# Supplementary Note: A Nanobody Paratope on the RloB-like Protein

A single tyrosine stands out on the surface considered here. It is the only aromatic residue in a site built mainly from two helices, and it lies among small, aliphatic and polar neighbours. The target is a RloB-like protein from Actinomycetes, and the sequence shown may be one domain of it. The binder is a nanobody, which reaches the site with its three CDR loops.

Every structure described here is a model, and every ranking is a prediction resting on a score of that modelled interface; nothing is measured.

Target sequence: MAARRFPREGSGRRRGPVRRSARTLLIVCGSKETERQYLQGLRDHLRNPAVAVKVLGKACSPAQLVAYTIGQRDLADGYDEVWCVFDVDQFHDVDEAVIQARRAGIKVAVSNPCFEVWLLLHFADHRVHVETYKKLLPLLRKHVPAYDKTRVDFAAYRQGLKAAAERAESLDPTGDHHARNPSSGVWQLTNRMTDPDAP

Starting nanobody sequence: DVQLVESGGGLVQAGGSLGLSCAASGTIGRILMVGWYRQAPGKQREMVATSFVNGGTIYADSAKGRFTISRDNAKNTVYLQMNSLKPEDTAVYYCNYNILKSPDDFDEYWGQGTQVTVSS

Folding the sequences together gives this model.
């Protein structure tokens, strides 16, 4: 028997016999593997019954990703929150993509220069400018020697999640300063996945 | 599939104006994003103007205040009005469509390019 959309509660006690469904999050990532595997792994590890998370990945520019995300939201029954996850790296359309996402009511989690900054923050409080992915990679491999961007295992990062969020927030307290290097707004997204009732 | 036809290029004096158009035909799904790019000899292709499905627009700094992107959704046509043209605007201009083909995917289409030459 399929689970009912409205679980049973004591009748008449609340004036609202319908129990609210889990909060639904759509997350659309700018790569097919790295961000998606991490976020799917986090979702599966949390097993948070208050949150239903769908994670999509599409390898494209930030502006293309935002346009795609608008299309995906429009095709589905509504989501409570919609997020885009992308890097600053070599893209020239990041500022414009962020503006257009905000106009559409889409939240963004941007990492400068790349998502591996967020991964590194699970192990180290790195605050020094990181020019490229290539320069970041040895720093991350000190802690994850077999790191491979096509095969991300969330279990390797689980113990550092709280520290990563604190460090990332310290670098960018609002998640709105993607021009700062290093920075990552991913901490806001992981907080939403962990506690969707927080303000 | 989708075919793009660009028109409106040519030779113009500095300070003049040109209007480009790009019509899409064939199996047209939902248009997510349309835009104009340009490529001068020896340079990389760069965005000039982009229009999103929700009406939002982006312009390169070099185009702001001089160029206007617009679209006619009924005709599946995007336009670029270029005013106050400078010799630096000389390039091949390409239209770009991003069209949703299935719930989970979109395809990117490029026009053949149209030459714009601005003489001093």
């Amino acid at each position: 028997m399929a689970a009912r959309r409205f679980p049973r509660e004591g009748s008449g006690r609340r004036r609202g016999p319908v129990r609210r469904s889990a909060r639904t999050l759509l997350i659309v990532c700018g790569s097919k593997e790295t961000e998606r595997q991490y976020l799917q792994g986090l979702r599966d590890h949390l097993r948070n019954p208050a949150v239903a998370v769908k994670v999509l990945g599409k390898a494209c520019s930030p502006a293309q990703l935002v346009a795609y995300t608008i299309g995906q939201r429009d095709l589905a029954d509504g989501y409570d929150e919609v997020w885009c996850v992308f890097d600053v790296d070599q893209f020239h359309d990041v500022d414009e993509a962020v503006i257009q996402a905000r106009r559409a009511g889409i939240k963004v989690a941007v990492s400068n220069p790349c998502f591996e900054v967020w991964l590194l923050l699970h192990f180290a409080d790195h605050r020094v400018h990181v020019e490229t992915y290539k320069k970041l990679l040895p720093l991350l491999r000190k802690h994850v020697p077999a790191y491979d961007k096509t095969r991300v295992d969330f279990a390797a990062y689980r113990q550092g999640l709280k520290a990563a969020a604190e460090r990332a927030e310290s670098l960018d307290p609002t998640g709105d300063h993607h021009a700062r290097n290093p920075s990552s707004g991913v901490w806001q997204l992981t907080n939403r996945m962990t506690d969707p009732d927080a303000p | 599939d989708v075919q793009l036809v660009e028109s409106g290029g040519g030779l113009v004096q500095a300070g003049g104006s040109l209007g480009l158009s790009c019509a899409a035909s064939g199996t047209i799904g939902r248009i997510l994003m349309v835009g104009w790019y340009r490529q001068a000899p020896g340079k990389q292709r760069e965005m000039v103007a982009t229009s999103f499905v929700n009406g939002g627009t982006i312009y390169a700094d070099s185009a702001k205040g001089r160029f206007t992107i617009s679209r006619d959704n009924a005709k599946n046509t995007v336009y670029l009005q270029m005013n106050s043209l400078k010799p630096e605007d000389t390039a091949v201009y390409y239209c770009n469509y991003n069209i949703l083909k299935s719930p989970d995917d979109f395809d990117e289409y490029w026009g053949q390019g149209t030459q714009v030459t601005v003489s001093s």

Numbering runs sequentially along each chain shown and does not follow an antibody scheme. The tyrosine is target Tyr68. Its helix also presents Ala63, Gln64, Val66, Ala67, Ile70, Gly71, Gln72, Asp74 and Leu75. A second helical region offers Glu96, Gln100, Arg103 and Ala104, and Lys58 comes from a strand.

In the starting model, binder CDR1 places Leu32 and Met33 on the first helix, while Arg30 forms a salt bridge with target Asp74. CDR2 spans both helical regions through Phe52, Val53, Thr57 and Ile58. CDR3 supplies Asn98, Leu100 and the stretch from Pro103 to Glu108. Each mutant below is compared with the parent sequence, meaning the best design so far.

## 1. Thr57 to Ser and Leu100 to Val

This mutant changes CDR2 Thr57 to Ser and CDR3 Leu100 to Val, and it ranks far worse than the parent sequence, which stays unchanged. In the parent, the backbone of Thr57 hydrogen-bonds to target Gln100, and Leu100 packs against target Leu75. The model of the mutant no longer settles into a confident placement. Both new side chains are smaller, so lost apolar contact is a possible reason, but the pair cannot be separated.

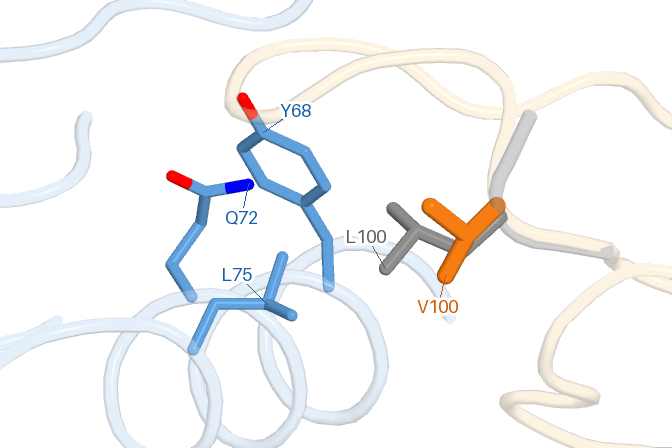
Close-up of Leu100 to Val, laid onto the earlier design's pose, with the old side chain gray, the new one orange and target Tyr68, Gln72 and Leu75 blue. Dashes in these pictures mark polar contacts in a single prediction; the text follows the consensus of the predictions, so the two can differ.

## 2. Phe52 to Met and Ile58 to Asn

Here CDR2 Phe52 becomes Met and CDR2 Ile58 becomes Asn; the predicted effect is positive, and both changes enter the parent sequence. Met52 keeps the contacts of Phe52 with target Ala63, Val66, Ala67 and Gln100. Asn58 still touches target Glu96 but gives up Gln100. Nearby, binder Thr50 gains a hydrogen bond to Glu96. A more polar setting around that acidic residue may help, though the two changes are not tested apart.

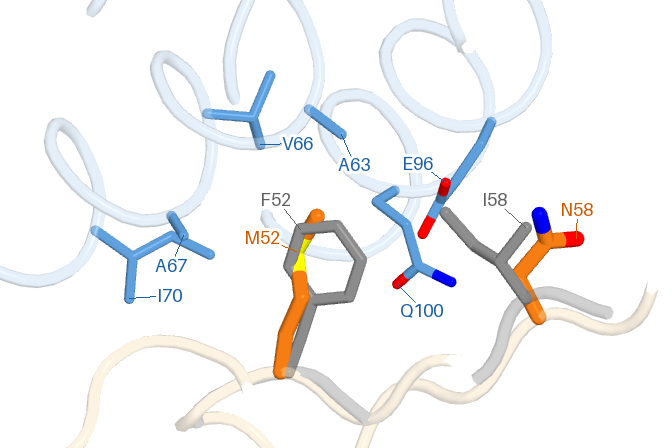
Close-up of Phe52 to Met and Ile58 to Asn, with target Ala63, Val66, Ala67, Ile70, Glu96 and Gln100.

## 3. Asp104 to Leu

The only change is CDR3 Asp104 to Leu, and it is predicted to be very harmful; the parent sequence is kept. In the parent, the backbone of Asp104 hydrogen-bonds to target Tyr68. With Leu, the model finds no placement it can trust. The change swaps a charged side chain for an apolar one, but the known contact belongs to the backbone, so the contacts alone do not explain the size of the drop.

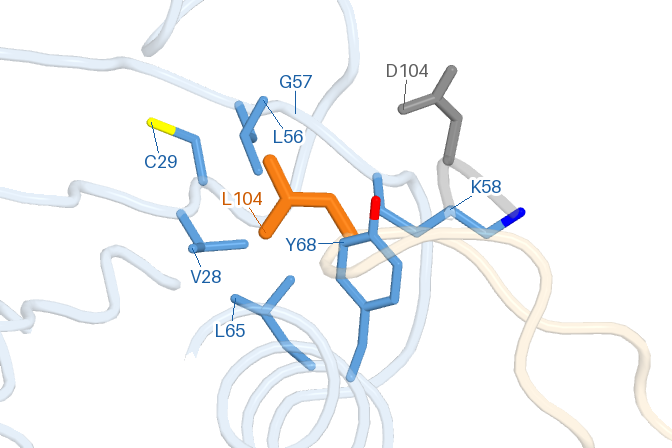
Close-up of Asp104 to Leu, laid onto the earlier design's pose, with target Val28, Cys29, Leu56, Gly57, Lys58, Leu65 and Tyr68.

## 4. Asn54 to Asp

In this mutant CDR2 Asn54 becomes Asp, which is superior to the parent sequence by the score and is carried forward. The residue packs on target Ile70 before and after. As Asp, it also forms a salt bridge with target Arg103, and Met52 now reaches Ile70. Two backbone hydrogen bonds disappear, from Thr57 to Gln100 and from Phe106 to Lys58. The new pairing of opposite charges is the likeliest reason that the balance is favorable.

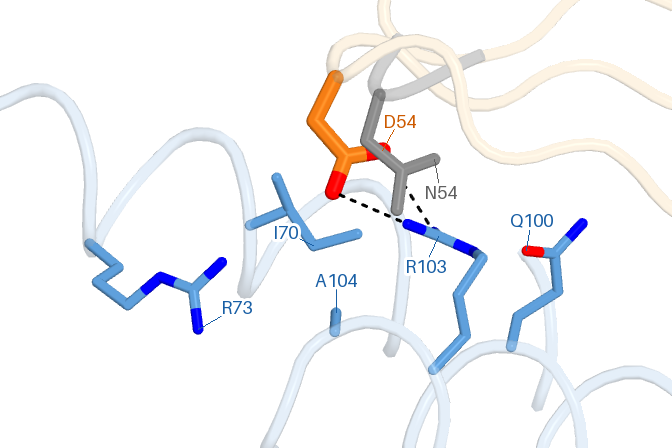
Close-up of Asn54 to Asp, with target Ile70, Arg73, Gln100, Arg103 and Ala104.

## 5. Thr57 to Ile and Asp107 to Ser

CDR2 Thr57 changes to Ile and CDR3 Asp107 to Ser, and the double mutant ranks better, so both join the parent sequence. Thr57 had only marginal contact with target Gln100 and Arg103; the backbone of Ile57 now hydrogen-bonds to Arg103. Position 107 has no steady target contact with either residue. Leu32 and Leu100 gain contact with target Gly71, and Pro103 with Leu75, while the salt bridge from Asp105 to Lys58 is lost. These mixed shifts do not show which change matters.

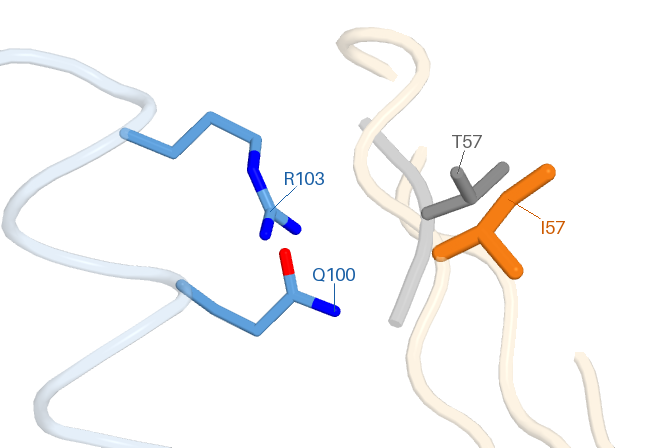
Close-up of Thr57 to Ile, with target Gln100 and Arg103.

## 6. Ile57 to Val and Asn98 to Pro

The changes are CDR2 Ile57 to Val and CDR3 Asn98 to Pro, and together they bring a large predicted loss; neither is kept. In the parent sequence, the backbone of Ile57 hydrogen-bonds to target Arg103, and Asn98 hydrogen-bonds to target Gln64. The mutant's modelled placement is not confident. Proline lacks the amide side chain of asparagine, which may contribute, but the accompanying valine prevents a firm assignment.

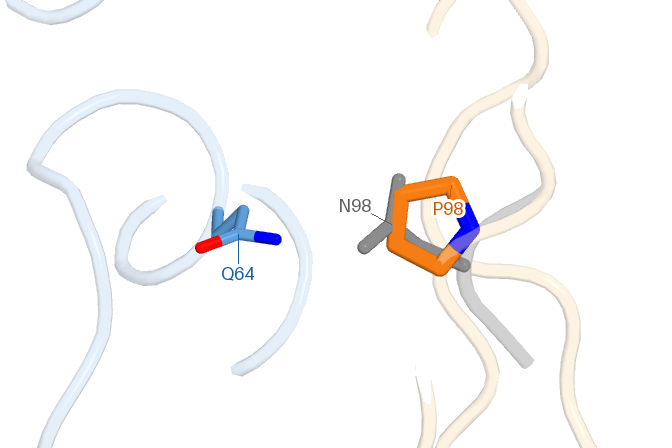
Close-up of Asn98 to Pro, laid onto the earlier design's pose, with target Gln64.

## 7. Leu32 to Phe

CDR1 Leu32 is replaced by Phe, and the result is far inferior by the score, leaving the parent sequence as it was. Leu32 packs on target Ala67 and Gly71. Phe32 keeps both contacts and adds Tyr68, yet neighbours lose theirs: Arg30 with Asp74, Met52 with Val66, and Leu100 with Gly71. The bulkier aromatic ring may fit poorly beside these residues, gaining one contact at the expense of several.

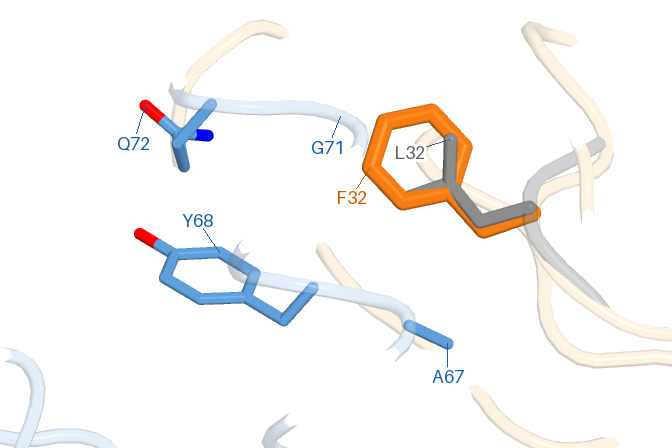
Close-up of Leu32 to Phe, with target Ala67, Tyr68, Gly71 and Gln72.

## 8. Glu108 to Gly

Replacing CDR3 Glu108 with Gly is predicted to be harmless: the mutant ranks about level with the parent sequence, which is retained. Glu108 hydrogen-bonds to target Gln64, whereas Gly108, having no side chain to offer, makes no steady contact. The interface seems able to spare this bond, perhaps because Gln64 is also contacted by other binder residues.

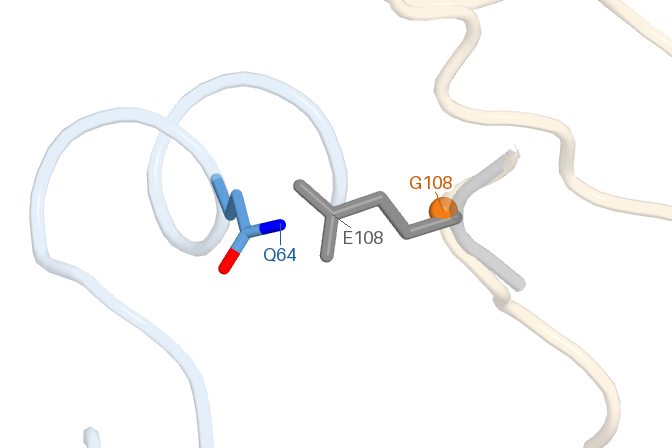
Close-up of Glu108 to Gly, with target Gln64.

## 9. Pro103 to Gln

With CDR3 Pro103 changed to Gln, the mutant ranks far worse, and the change is not carried forward. The backbone hydrogen bond from position 103 to target Gln72 survives. What disappears is the packing of Pro103 on target Leu75. Exchanging an apolar side chain for a polar one fits that loss, but a single missing contact seems a thin explanation for so large an effect.

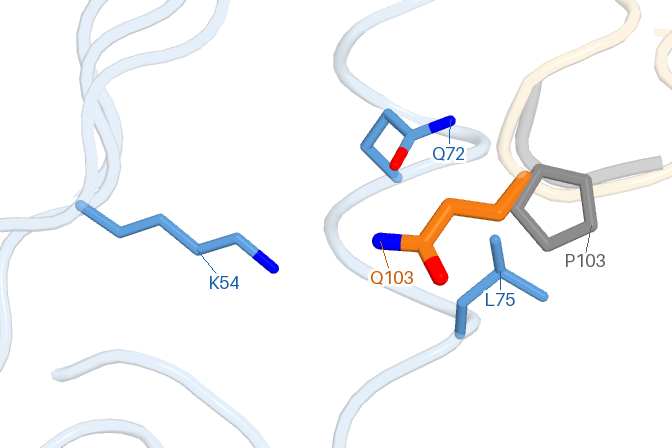
Close-up of Pro103 to Gln, with target Lys54, Gln72 and Leu75.

## 10. Leu100 to Arg

CDR3 Leu100 becomes Arg, and the predicted effect is strongly negative; the parent sequence stands. Leu100 packs on target Tyr68 and Gly71. Once Arg takes its place, the modelled complex has no dependable arrangement. A long, charged side chain is probably a poor substitute for a compact apolar one at this contact.

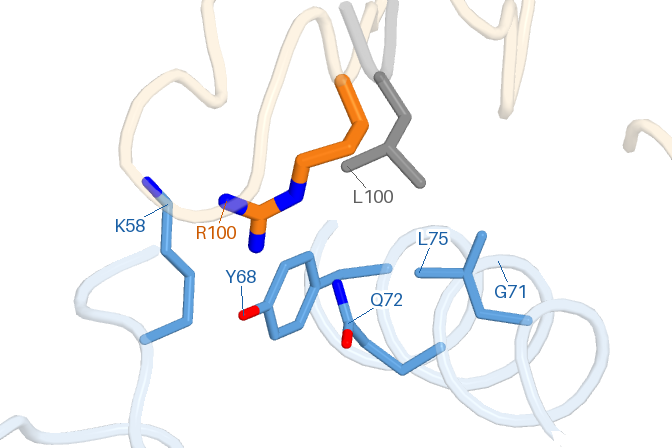
Close-up of Leu100 to Arg, laid onto the earlier design's pose, with target Lys58, Tyr68, Gly71, Gln72 and Leu75.

## 11. Thr50 to Ile and Phe106 to Trp

This mutant combines CDR2 Thr50 to Ile with CDR3 Phe106 to Trp, and it is far inferior to the parent sequence, which does not change. Ile50 still touches target Glu96 but cannot replace the hydrogen bond of Thr50, and Asn58 loses its own contact with Glu96. Trp106 covers the same target residues as Phe106, namely Lys58, Gln64 and Tyr68, without the backbone hydrogen bond to Lys58. Lost polar contact may be the cause, at either or both positions.

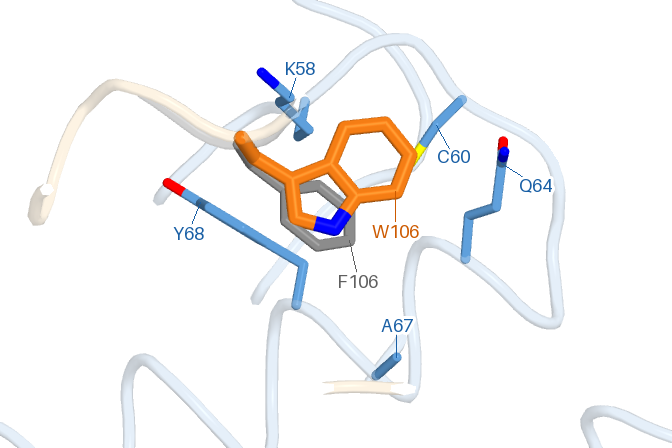
Close-up of Phe106 to Trp, with target Lys58, Cys60, Gln64, Ala67 and Tyr68.

## 12. Asn58 to Ile and Pro103 to Glu

CDR2 Asn58 becomes Ile and CDR3 Pro103 becomes Glu; the pair ranks about the same as the parent sequence, which is kept. Ile58 retains target Glu96 and adds Ile99 and Gln100. Glu103 loses Leu75, and its backbone hydrogen bond moves from Gln72 to Tyr68. The backbone of Gly56 also gains a hydrogen bond to Gln100. Gains in CDR2 may offset losses in CDR3, but the combined result cannot confirm it.

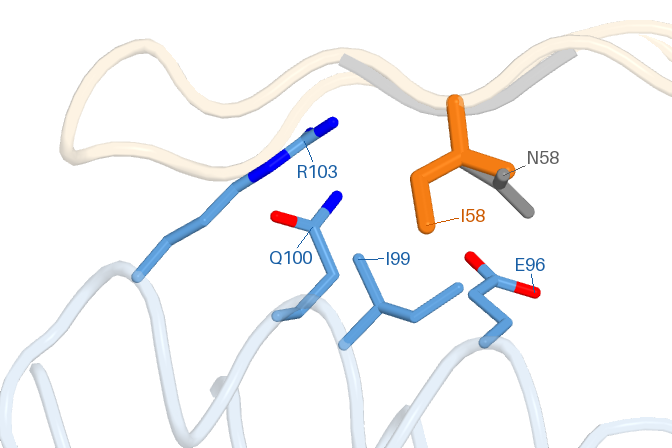
Close-up of Asn58 to Ile, with target Glu96, Ile99, Gln100 and Arg103.

## 13. Gly56 to Ile

Changing CDR2 Gly56 to Ile produces a predicted loss, and the parent sequence remains in place. Gly56 makes only slight contact with target Gln100 and Arg103, while Ile56 packs on both. In exchange, the neighbouring Ile57 loses its backbone hydrogen bond to Arg103. The added bulk may disturb that bond, and the extra packing does not make up for it.

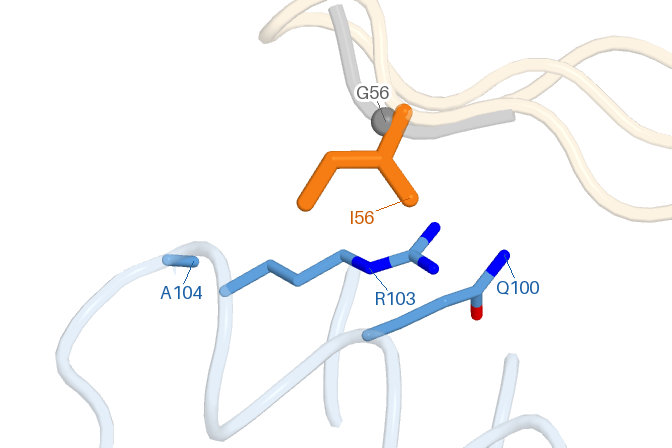
Close-up of Gly56 to Ile, with target Gln100, Arg103 and Ala104.

## 14. Asp54 to Tyr and Gly56 to Tyr

CDR2 receives two tyrosines, at Asp54 and at Gly56, and the mutant ranks worse, so neither is adopted. Tyr54 keeps target Ile70 and adds packing and a hydrogen bond to Asp74. Tyr56 packs on Arg103 and Ala104. More contacts therefore accompany a poorer rank. Removing the negative charge of Asp54 from the neighbourhood of Arg103 may be part of the reason, though the added bulk at position 56 cannot be excluded.

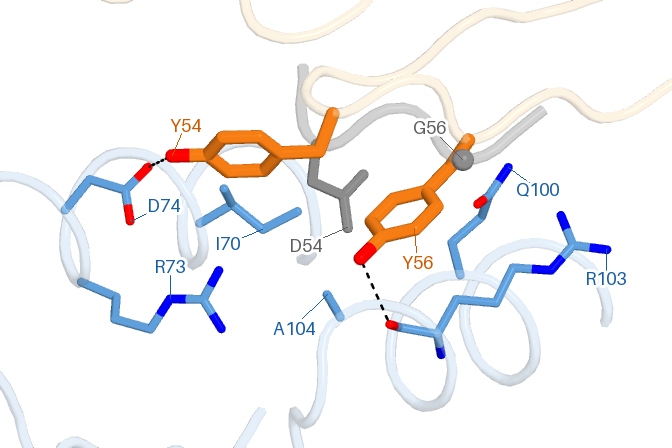
Close-up of Asp54 to Tyr and Gly56 to Tyr, with target Ile70, Arg73, Asp74, Gln100, Arg103 and Ala104.

## 15. Leu32 to Gln

CDR1 Leu32 changes to Gln, with no real difference in rank, and the parent sequence is retained. Gln32 still packs on target Ala67 and its side chain hydrogen-bonds to that residue's backbone, but contact with Gly71 goes. Arg30 shifts from Asp74, losing its salt bridge, to Leu75, and Phe106 gains Ala67. The new polar contact may compensate for what is lost.

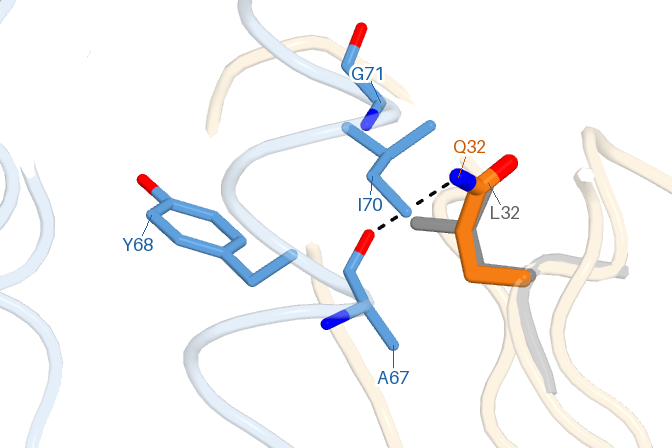
Close-up of Leu32 to Gln, with target Ala67, Tyr68, Ile70 and Gly71.

## 16. Leu32 to Lys and Leu100 to Ile

Leu32 in CDR1 becomes Lys and Leu100 in CDR3 becomes Ile, a combination predicted to be very harmful; the parent sequence is unchanged. The two leucines share target Gly71, with Leu32 also on Ala67 and Leu100 also on Tyr68. The mutant yields no confidently modelled interface. Placing a positive charge on this largely apolar patch is a plausible cause, but the change at Leu100 may matter as well.

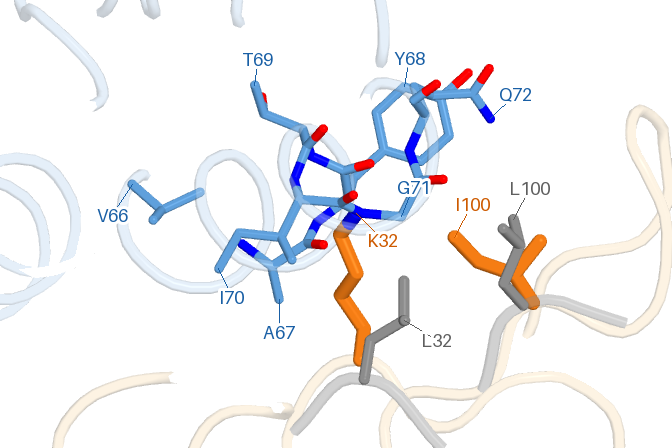
Close-up of Leu32 to Lys and Leu100 to Ile, laid onto the earlier design's pose, with target Val66, Ala67, Tyr68, Thr69, Ile70, Gly71 and Gln72.

## The best design

The best design is the fifth mutant. It carries Phe52 to Met, Asn54 to Asp, Thr57 to Ile, Ile58 to Asn and Asp107 to Ser, and it ranks far better than the starting nanobody.

Best nanobody sequence: DVQLVESGGGLVQAGGSLGLSCAASGTIGRILMVGWYRQAPGKQREMVATSMVDGGINYADSAKGRFTISRDNAKNTVYLQMNSLKPEDTAVYYCNYNILKSPDDFSEYWGQGTQVTVSS

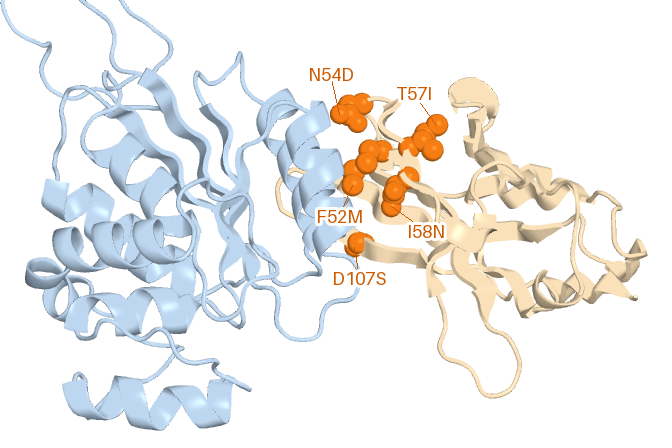
The whole final complex, with the target pale blue, the binder pale orange and the side chains that differ from the start shown as orange spheres.

## What this target wants from a binder

The predictions favor an apolar CDR3 residue against target Tyr68 and Gly71. Leu100 is the best choice seen: Arg alone is very harmful, and Val and Ile each fail in company with another change. At CDR1 position 32, Leu and Gln serve about equally well, Phe does not, and Lys is doubtful because it is tested only in a pair.

In CDR2, the predictions favor Asp54, whose acidic side chain suits the region around target Arg103, and a small Gly56, since both mutants with bulk there rank worse. Met52 covers the first helix well. Thr50 appears useful for its hydrogen bond to target Glu96, though its replacement is never tested alone. Ile57 belongs to the best design, but its separate value is unproven, and Asn58 may tolerate Ile.

Elsewhere in CDR3, Asp104 is best left alone. Pro103 is safer than Gln, although Glu is tolerated alongside Ile58. Asn98 and Phe106 are sensible to keep, with the caution that each is changed only in a pair. Glu108 looks free to vary.

The broader lesson is that added contacts do not guarantee a better rank. The predictions favor modest side chains that leave neighbouring contacts intact, charge placed opposite charge, and no bulky or positively charged replacements for the leucines over the Ala67 to Gly71 surface.